Mutating a minibinder against a DUF501 domain-containing protein

The target is a DUF501 domain-containing protein from Actinomycetota, or possibly one domain of it.

Target sequence: MLTHSDEDRLVVEAQLGRELRGDWAVVRRCHLGVPMAIESYPRTPDGAPFPTLFWLTCPVLAKRAGRLEGDGWMAALTERLEAEGNLRARLARAIERYRARRDAHEPVQGGGGPPGGGPDRVKCLHAHLAHELADPPNPIGALTLAAAGYPDCREPCFRVVEPG

Starting binder sequence: DDDAELPVRVVAGRLPDGRIRLVIVRFDPDARRLGRRRGLRIRFRRGSDSLTLEASSARRDGDRLVLDFRARRSEYRRLLSLFVRR

Structure prediction before any mutation:
């Protein structure tokens, strides 16, 4: 069962800038104890399929991933997948683990592949990073994390504060 | 001065681009009326200390008001001190 504390809910929603409905749990925290990735139930409270299993919540990694995407990293990694059969095979196994973990909560009809793309294409570095942080190995996530660098924050990016 | 006195929860943080984000949560029956403010100038007070910041963006999301401010690190530290002073 996916659960989260009230404090984690407040921090994660602030990191993302929006309310999250449904069941989810923090599955990775940074070195300061702040949530970095969550696992979500694959169906919305109103019953619609929700195929995204892992979400990246760390704003530092999200910004770094966006810069790598803007620098052409998705295309470059897709070309590597075309050229390197062993990388493609490792990614295919990561995708199978992702689907199995998602389906263990509830099978999702028509949900298809993960949001980061299939084994032959890289569509979203944020999704691969979230997967690597939550349930390694994801070889695209690992390459992306190495390029982005693990965050070295000296203070929490978000905190619950007492009103005056 | 309107709804800051309600039993609300506040999350404060600094985004990687330098913006300050405040998320004001919970029981605020007048939150929809607050969204019309004058570029959303917000005054934070604790005793005789105060700080006024103008939001660069403001939006409502469910029962939450998400405010982003363009502000210096010193202003963020001062804001935090108004919430956590002893």
């Amino acid at each position: 069962m996916l659960t989260h504390s009230d404090e984690d809910r407040l921090v994660v929603e602030a990191q993302l800038g929006r309310e999250l409905r449904g069941d989810w749990a923090v599955v990775r925290r940074c070195h300061l104890g702040v949530p970095m990735a969550i696992e979500s139930y694959p169906r919305t409270p109103d019953g619609a399929p929700f195929p995204t299993l892992f979400w990246l919540t760390c704003p530092v990694l999200a910004k770094r991933a966006g810069r790598l995407e803007g620098d052409g990293w998705m295309a470059a990694l897709t070309e590597r997948l075309e050229a390197e059969g062993n990388l493609r095979a490792r990614l295919a196994r990561a995708i199978e683990r992702y689907r199995a973990r998602r389906d263990a909560h509830e099978p999702v009809q028509g949900g298809g592949g993960p949001p980061g793309g299939g084994p032959d294409r890289v569509k979203c570095l944020h999704a691969h990073l979230a997967h690597e942080l939550a349930d390694p190995p994801n070889p695209i996530g690992a390459l992306t994390l190495a390029a982005a660098g693990y965050p070295d924050c000296r203070e929490p990016c978000f905190r619950v504060v007492e009103p005056g | 001065d309107d709804d800051a006195e309600l039993p609300v929860r506040v999350v404060a943080g600094r985004l990687p681009d330098g913006r300050i984000r405040l998320v004001i949560v919970r029981f605020d029956p007048d939150a929809r009326r607050l969204g019309r403010r004058r570029g959303l100038r917000i005054r934070f007070r604790r005793g005789s200390d105060s700080l006024t910041l103008e939001a660069s963006s403001a939006r409502r999301d469910g029962d939450r008001l998400v405010l982003d401010f363009r502000a210096r690190r010193s202003e963020y530290r001062r804001l935090l001190s108004l919430f956590v002073r002893r």

All structures and mutation effects here come from computation, and none has been measured experimentally.

Trial 1 makes the binder mutations Arg14→Leu, Arg26→Lys and Leu80→Gln. Arg14, in strand 1, pairs its backbone with target Cys157, loop residue Arg26 has no stable contact, and Leu80, in helix 2, rests against target Arg159. The modelled interface deteriorates, and the binder cannot be placed reliably. Leucine can keep a backbone bond, so lost packing at position 80 is one possible cause.

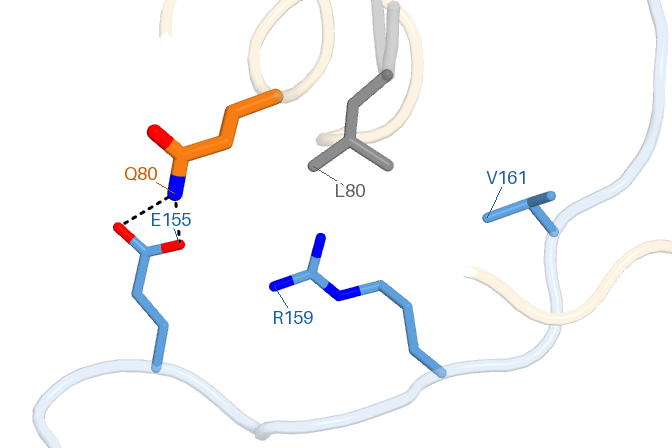
Leu80→Gln near target Glu155, Arg159 and Val161, with the old side chain gray, the new one orange and target residues blue. These views use one predicted model apiece and draw its polar contacts as dashes; the text follows the consensus of the predictions, so the two can differ.

Trial 2 applies Gly13→Ile, Asp61→Asn and Arg64→Met to the starting design. Gly13 grazes target Cys157 and Phe158, Asp61 contacts target Arg18 and the Glu19 backbone, and Arg64 forms salt bridges with target Glu13 and Glu19. The interface model deteriorates sharply, with no dependable pose. Methionine cannot form those bridges, and isoleucine may crowd strand 1.

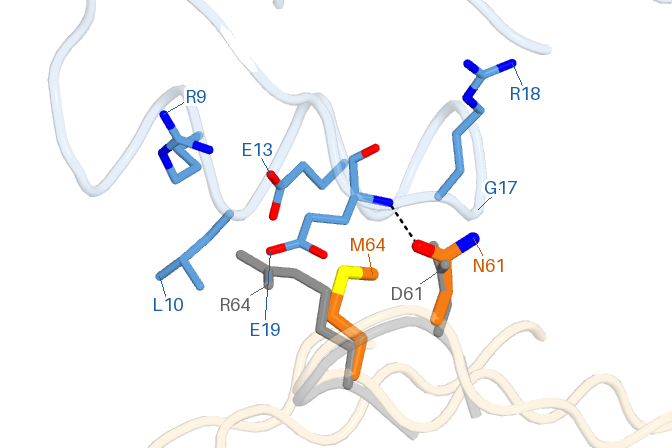
Asp61→Asn and Arg64→Met beside target Glu13, Arg18 and Glu19.

Trial 3 introduces Ala12→Leu, Arg46→Gly and Val84→Ala. Ala12, in strand 1, pairs with the backbone of target Arg159 and touches target Val161. Arg46 brushes target Gly164, and Val84 has no regular partner. The modelled interface improves, making this the best design so far. Leu12 keeps both contacts and may cover the valine more fully, though its effect cannot be separated from the other two.

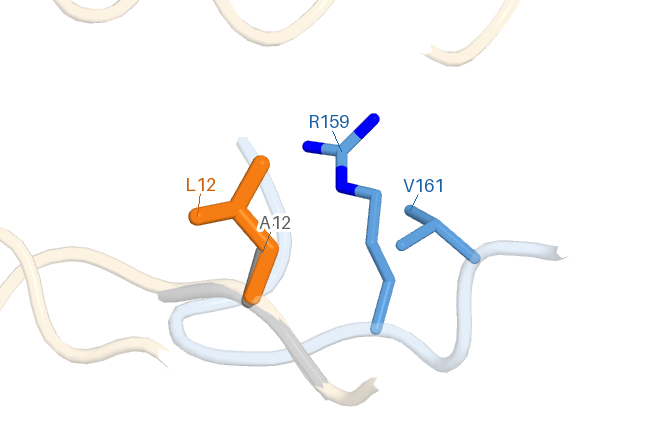
Ala12→Leu with target Arg159 and Val161.

Trial 4 adds Val11→Glu, Leu12→Phe and Asp17→Lys. Val11 sits against target Leu10, Ala14 and Phe158, Leu12 meets target Arg159 and Val161, and Asp17 skims target Lys63. A large deterioration follows, and the model finds no convincing placement. Putting a charge into the nonpolar patch around Val11 is a likely cost.

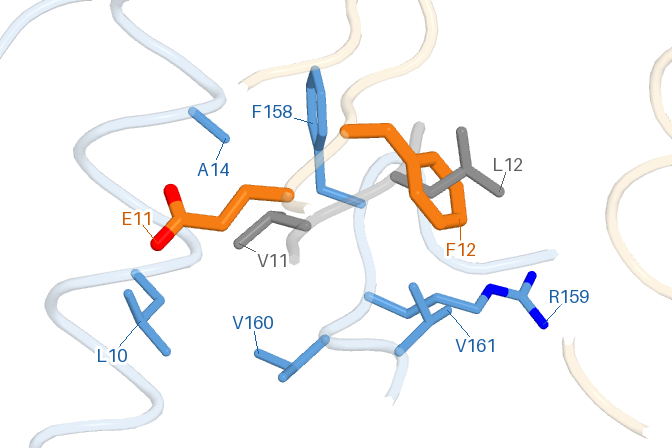
Val11→Glu and Leu12→Phe, overlaid on the earlier pose, near target Leu10, Ala14, Phe158 and Val161.

Trial 5 combines Val11→Ser, Gly62→Ile and Arg64→Lys. Val11 occupies that nonpolar patch, loop residue Gly62 lightly touches target Glu19, and Arg64 bridges target Glu13 and Glu19. The modelled interface deteriorates greatly, leaving the pose uncertain. Serine is probably too small and polar for the patch, although losing a loop glycine or arginine's forked tip could also matter.

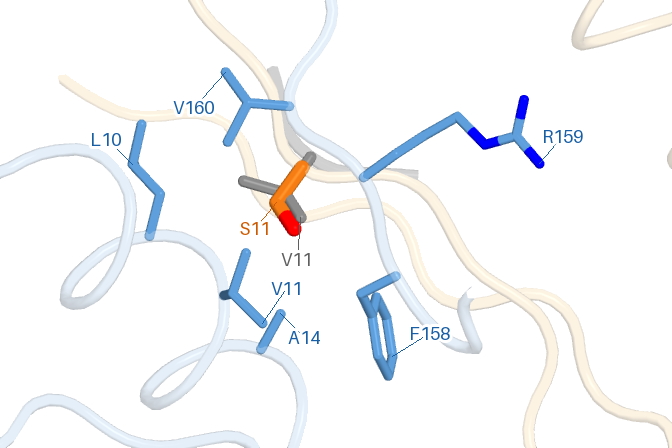
Val11→Ser among target Leu10, Ala14 and Phe158.

Trial 6 tests Leu12→Asp, Arg59→Thr and Val66→Arg. Leu12 lies against target Val161, while Arg59 hydrogen-bonds to the backbone of target Gly17, which Val66 only just reaches. The result is a severe deterioration with no trustworthy pose. Aspartate presumably suits the valine poorly, and threonine may be too short to replace arginine.

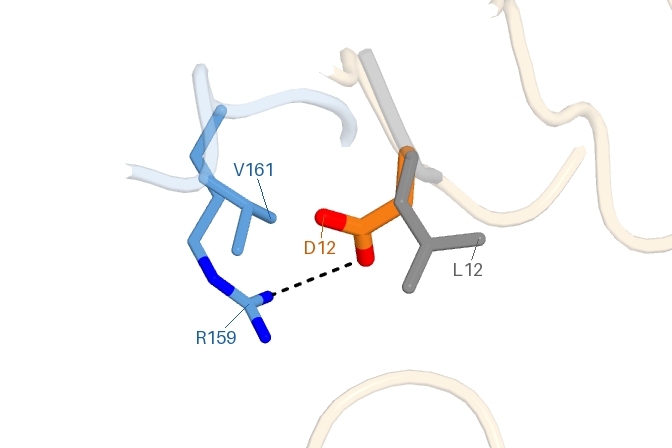
Leu12→Asp next to target Arg159 and Val161.

Trial 7 brings in Arg14→Met, Arg21→Met and Leu80→Trp. Arg14 pairs with target Cys157, and Leu80 leans on target Arg159. Arg21, in strand 2, hydrogen-bonds to the backbone of target Ala14 and lies against target Phe158. The modelled interface deteriorates heavily, and no clear pose emerges. Methionine cannot donate Arg21's hydrogen bond, which may contribute, as may tryptophan's bulk.

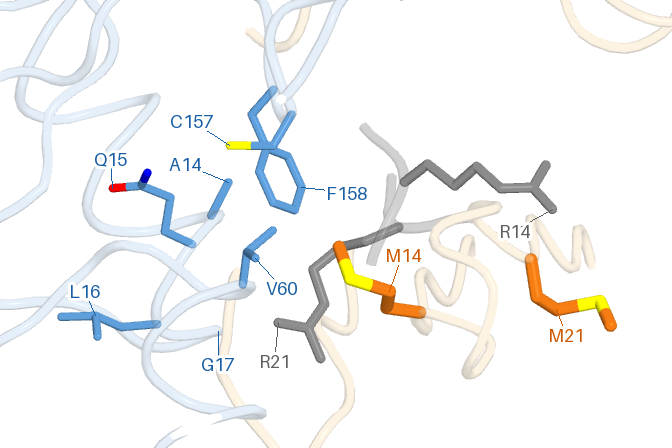
Arg21→Met and Arg14→Met, overlaid on the earlier pose, with target Ala14, Cys157 and Phe158.

Trial 8 consists of Leu15→Met, Arg21→Lys and Gly62→Asp. Leu15 and Arg21 both contact target Phe158, and Gly62 borders target Glu19. Deterioration is again large, and the placement is unreliable. Lysine keeps the charge but lacks arginine's flat, hydrogen-bonding end, while the new aspartate may repel the target's glutamate.

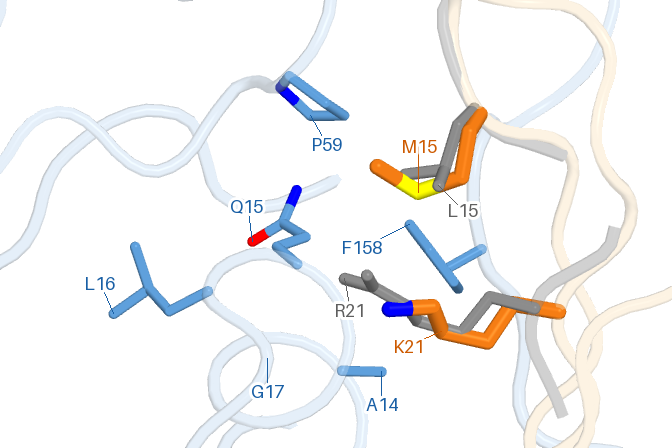
Arg21→Lys and Leu15→Met near target Ala14, Pro59 and Phe158.

Trial 9 makes Leu12→Met, Tyr76→Phe and Leu80→Asp. All three old residues meet target Arg159, Tyr76 only faintly, and Leu12 also touches target Val161. The modelled interface deteriorates steeply. Met12 retains its contacts, Phe76 makes no lasting one, and Asp80 trades packing for a salt bridge with target Arg159. That bridge may not repay the cost of replacing a nonpolar side chain with a charge.

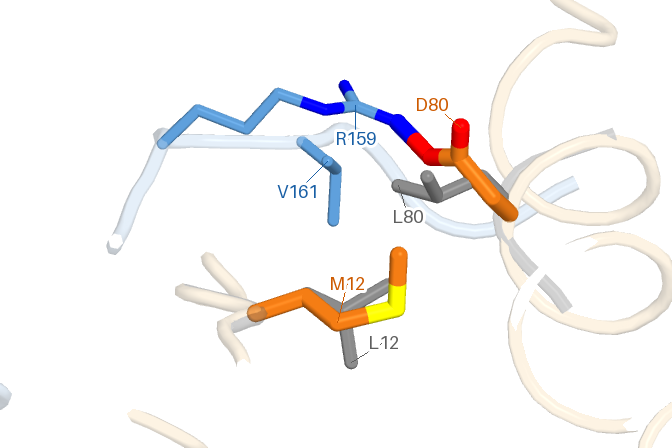
Leu12→Met and Leu80→Asp beside target Arg159 and Val161.

Trial 10 tries Val10→Ile, Val11→Ala and Tyr76→His. Val10 pairs with target Val161 and touches target Pro163, Val11 fills the nonpolar patch, and Tyr76 grazes target Cys157 and Arg159. With these mutations the modelled interface deteriorates. Ile10 keeps its contacts, but Ala11 reaches only target Leu10, which binder Arg9 and Val25 no longer pack against. Alanine probably leaves the patch underfilled.

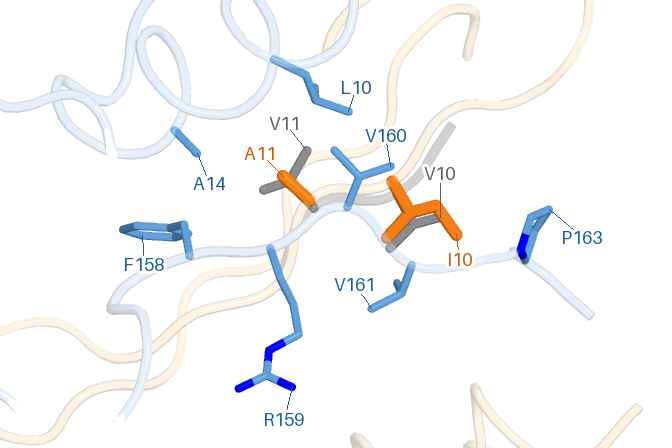
Val10→Ile and Val11→Ala with target Leu10, Ala14, Phe158 and Val161.

Trial 11 introduces Pro7→Asp, Val8→Gln and Asp61→Glu. Pro7 has no stable contact, Val8 brushes target Pro163, and Asp61, in strand 4, touches target Arg18 and bonds to the backbone of target Glu19, close to its negative charge. The modelled interface improves, and this becomes the best design so far. Glu61 keeps both contacts without the close like-charge pairing, suggesting that its extra length eases repulsion. Elsewhere, binder Arg9 gains packing with target Val160, and Pro16 and Arg86 gain hydrogen bonds with target Lys63 and Glu162.

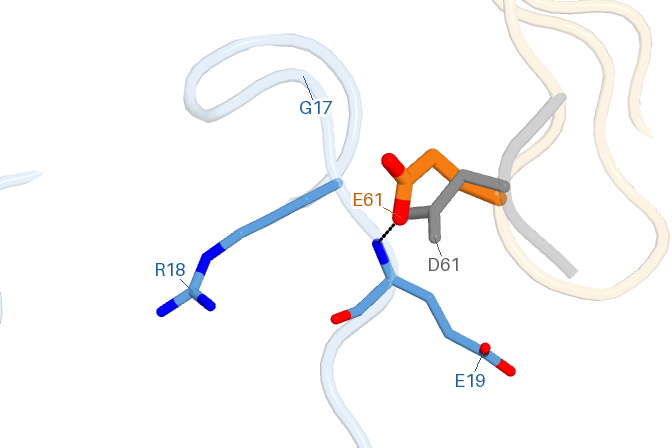
Asp61→Glu alongside target Gly17, Arg18 and Glu19.

Trial 12 combines Arg9→Trp, Leu12→Gln and Arg86→Gln. Binder Arg9 forms salt bridges with target Asp6 and Glu162, Leu12 pairs with target Arg159, and Arg86 contacts the target's tail from Glu162 to Gly164. The interface model deteriorates drastically and gives no credible pose. Removing two positive charges near acidic target residues may be responsible, as may making position 12 polar.

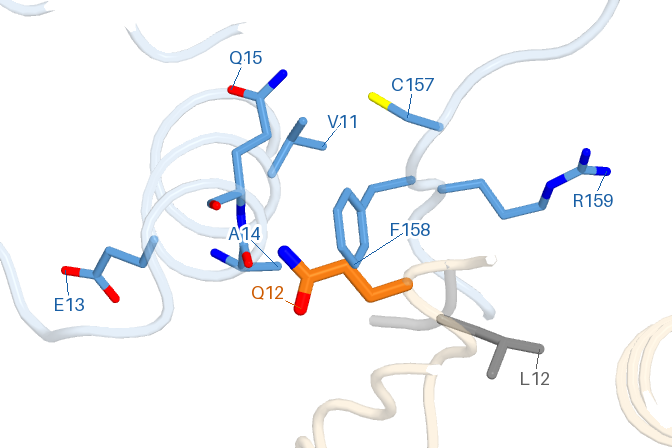
Leu12→Gln, overlaid on the earlier pose, near target Cys157, Phe158 and Arg159.

Trial 13 tests Pro16→Tyr, Asp17→Trp and Glu61→Asp. Loop residue Pro16 nestles against target Pro59, Val60 and Lys63, Asp17 skims that lysine, and Glu61 contacts target Arg18 and Glu19. The modelled interface deteriorates greatly. Tyr16 reaches only target Lys63, Trp17 finds no steady partner, and Asp61 again sits near the charge of target Glu19. Poorer loop fit and renewed repulsion are both plausible causes.

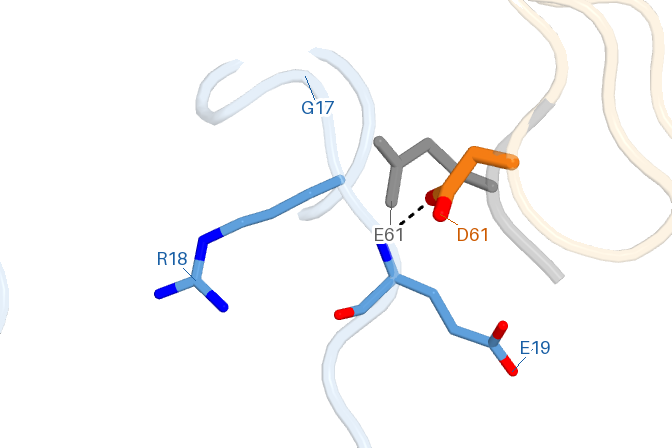
Glu61→Asp alongside target Gly17, Arg18 and Glu19.

Trial 14 applies Leu15→Phe, Val25→Pro and Val66→Ile. Leu15, in strand 1, contacts target Phe158, loop residue Val25 touches target Leu10, and Val66, in strand 5, grazes target Gly17. An improvement in the modelled interface makes this the best design so far. Phe15 spans target Pro59 and Phe158, Pro25 keeps its contact, and Ile66 settles against target Gly17. Binder Arg64 regains its salt bridge with target Glu19. The larger nonpolar side chains may fill gaps, outweighing some lost packing at target Val161 and the loss of Pro16's hydrogen bond.

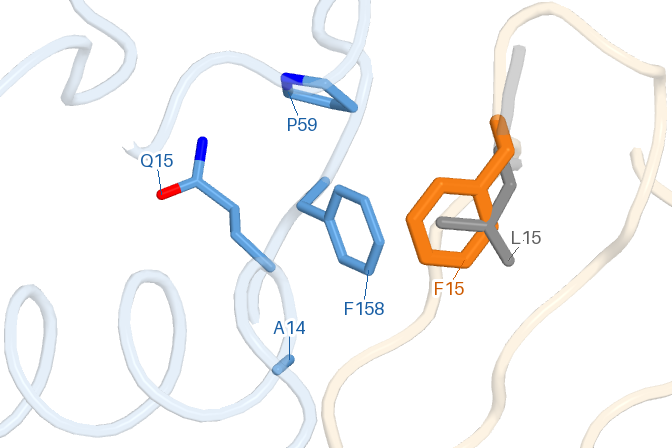
Leu15→Phe with target Pro59 and Phe158.

Trial 15 makes Asp3→Glu, Arg59→Tyr and Leu67→Phe. Only Arg59 has a consistent contact, its hydrogen bond to the backbone of target Gly17. The modelled interface is essentially unchanged, and the mutations are not kept. Tyr59 makes the same bond and the other two still lack partners, which probably explains the tie.

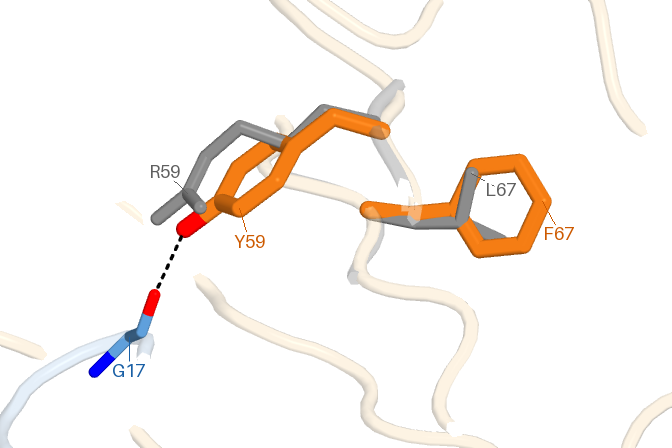
Arg59→Tyr and Leu67→Phe with target Gly17.

The overall best design comes from trial 14 and also carries the mutations of trials 3 and 11. Its modelled interface is confidently placed and greatly improved over the start.

Final binder sequence: DDDAELDQRVVLGRFPDGRIRLVIPRFDPDARRLGRRRGLRIRFRGGSDSLTLEASSARREGDRLILDFRARRSEYRRLLSLFARR

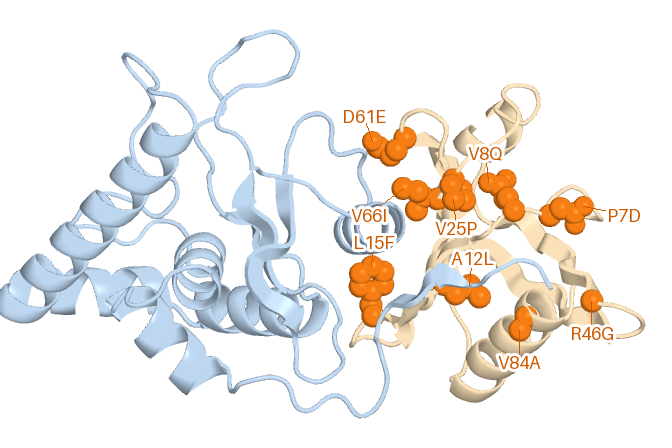
The whole final complex, with the target pale blue, the binder pale orange and side chains that differ from the start as orange spheres.

The predictions favor a binder whose first strand pairs, through the backbones of residues 10, 12 and 14, with target Val161, Arg159 and Cys157. Well-fitted nonpolar side chains accompany this pairing: Val11 against target Leu10, Ala14 and Phe158, Leu12 against target Val161, Phe15 across target Pro59 and Phe158, and Pro16 against the helix bearing target Val60 and Lys63.

Around that strand, they favor Arg21 for the backbone of target Ala14, Arg64 for target Glu13 and Glu19, and glutamate over aspartate at position 61. Ile66 and a long hydrogen-bond donor at position 59 suit target Gly17, while binder Arg9 and Arg86 engage the target's tail. Every trial changes several residues, so each preference is an inference. The predictions argue against a small or polar residue at position 11, polar residues at 12 or 80, bulky aromatics at 16 and 17, and replacing the binder's arginines at 9, 21 and 64.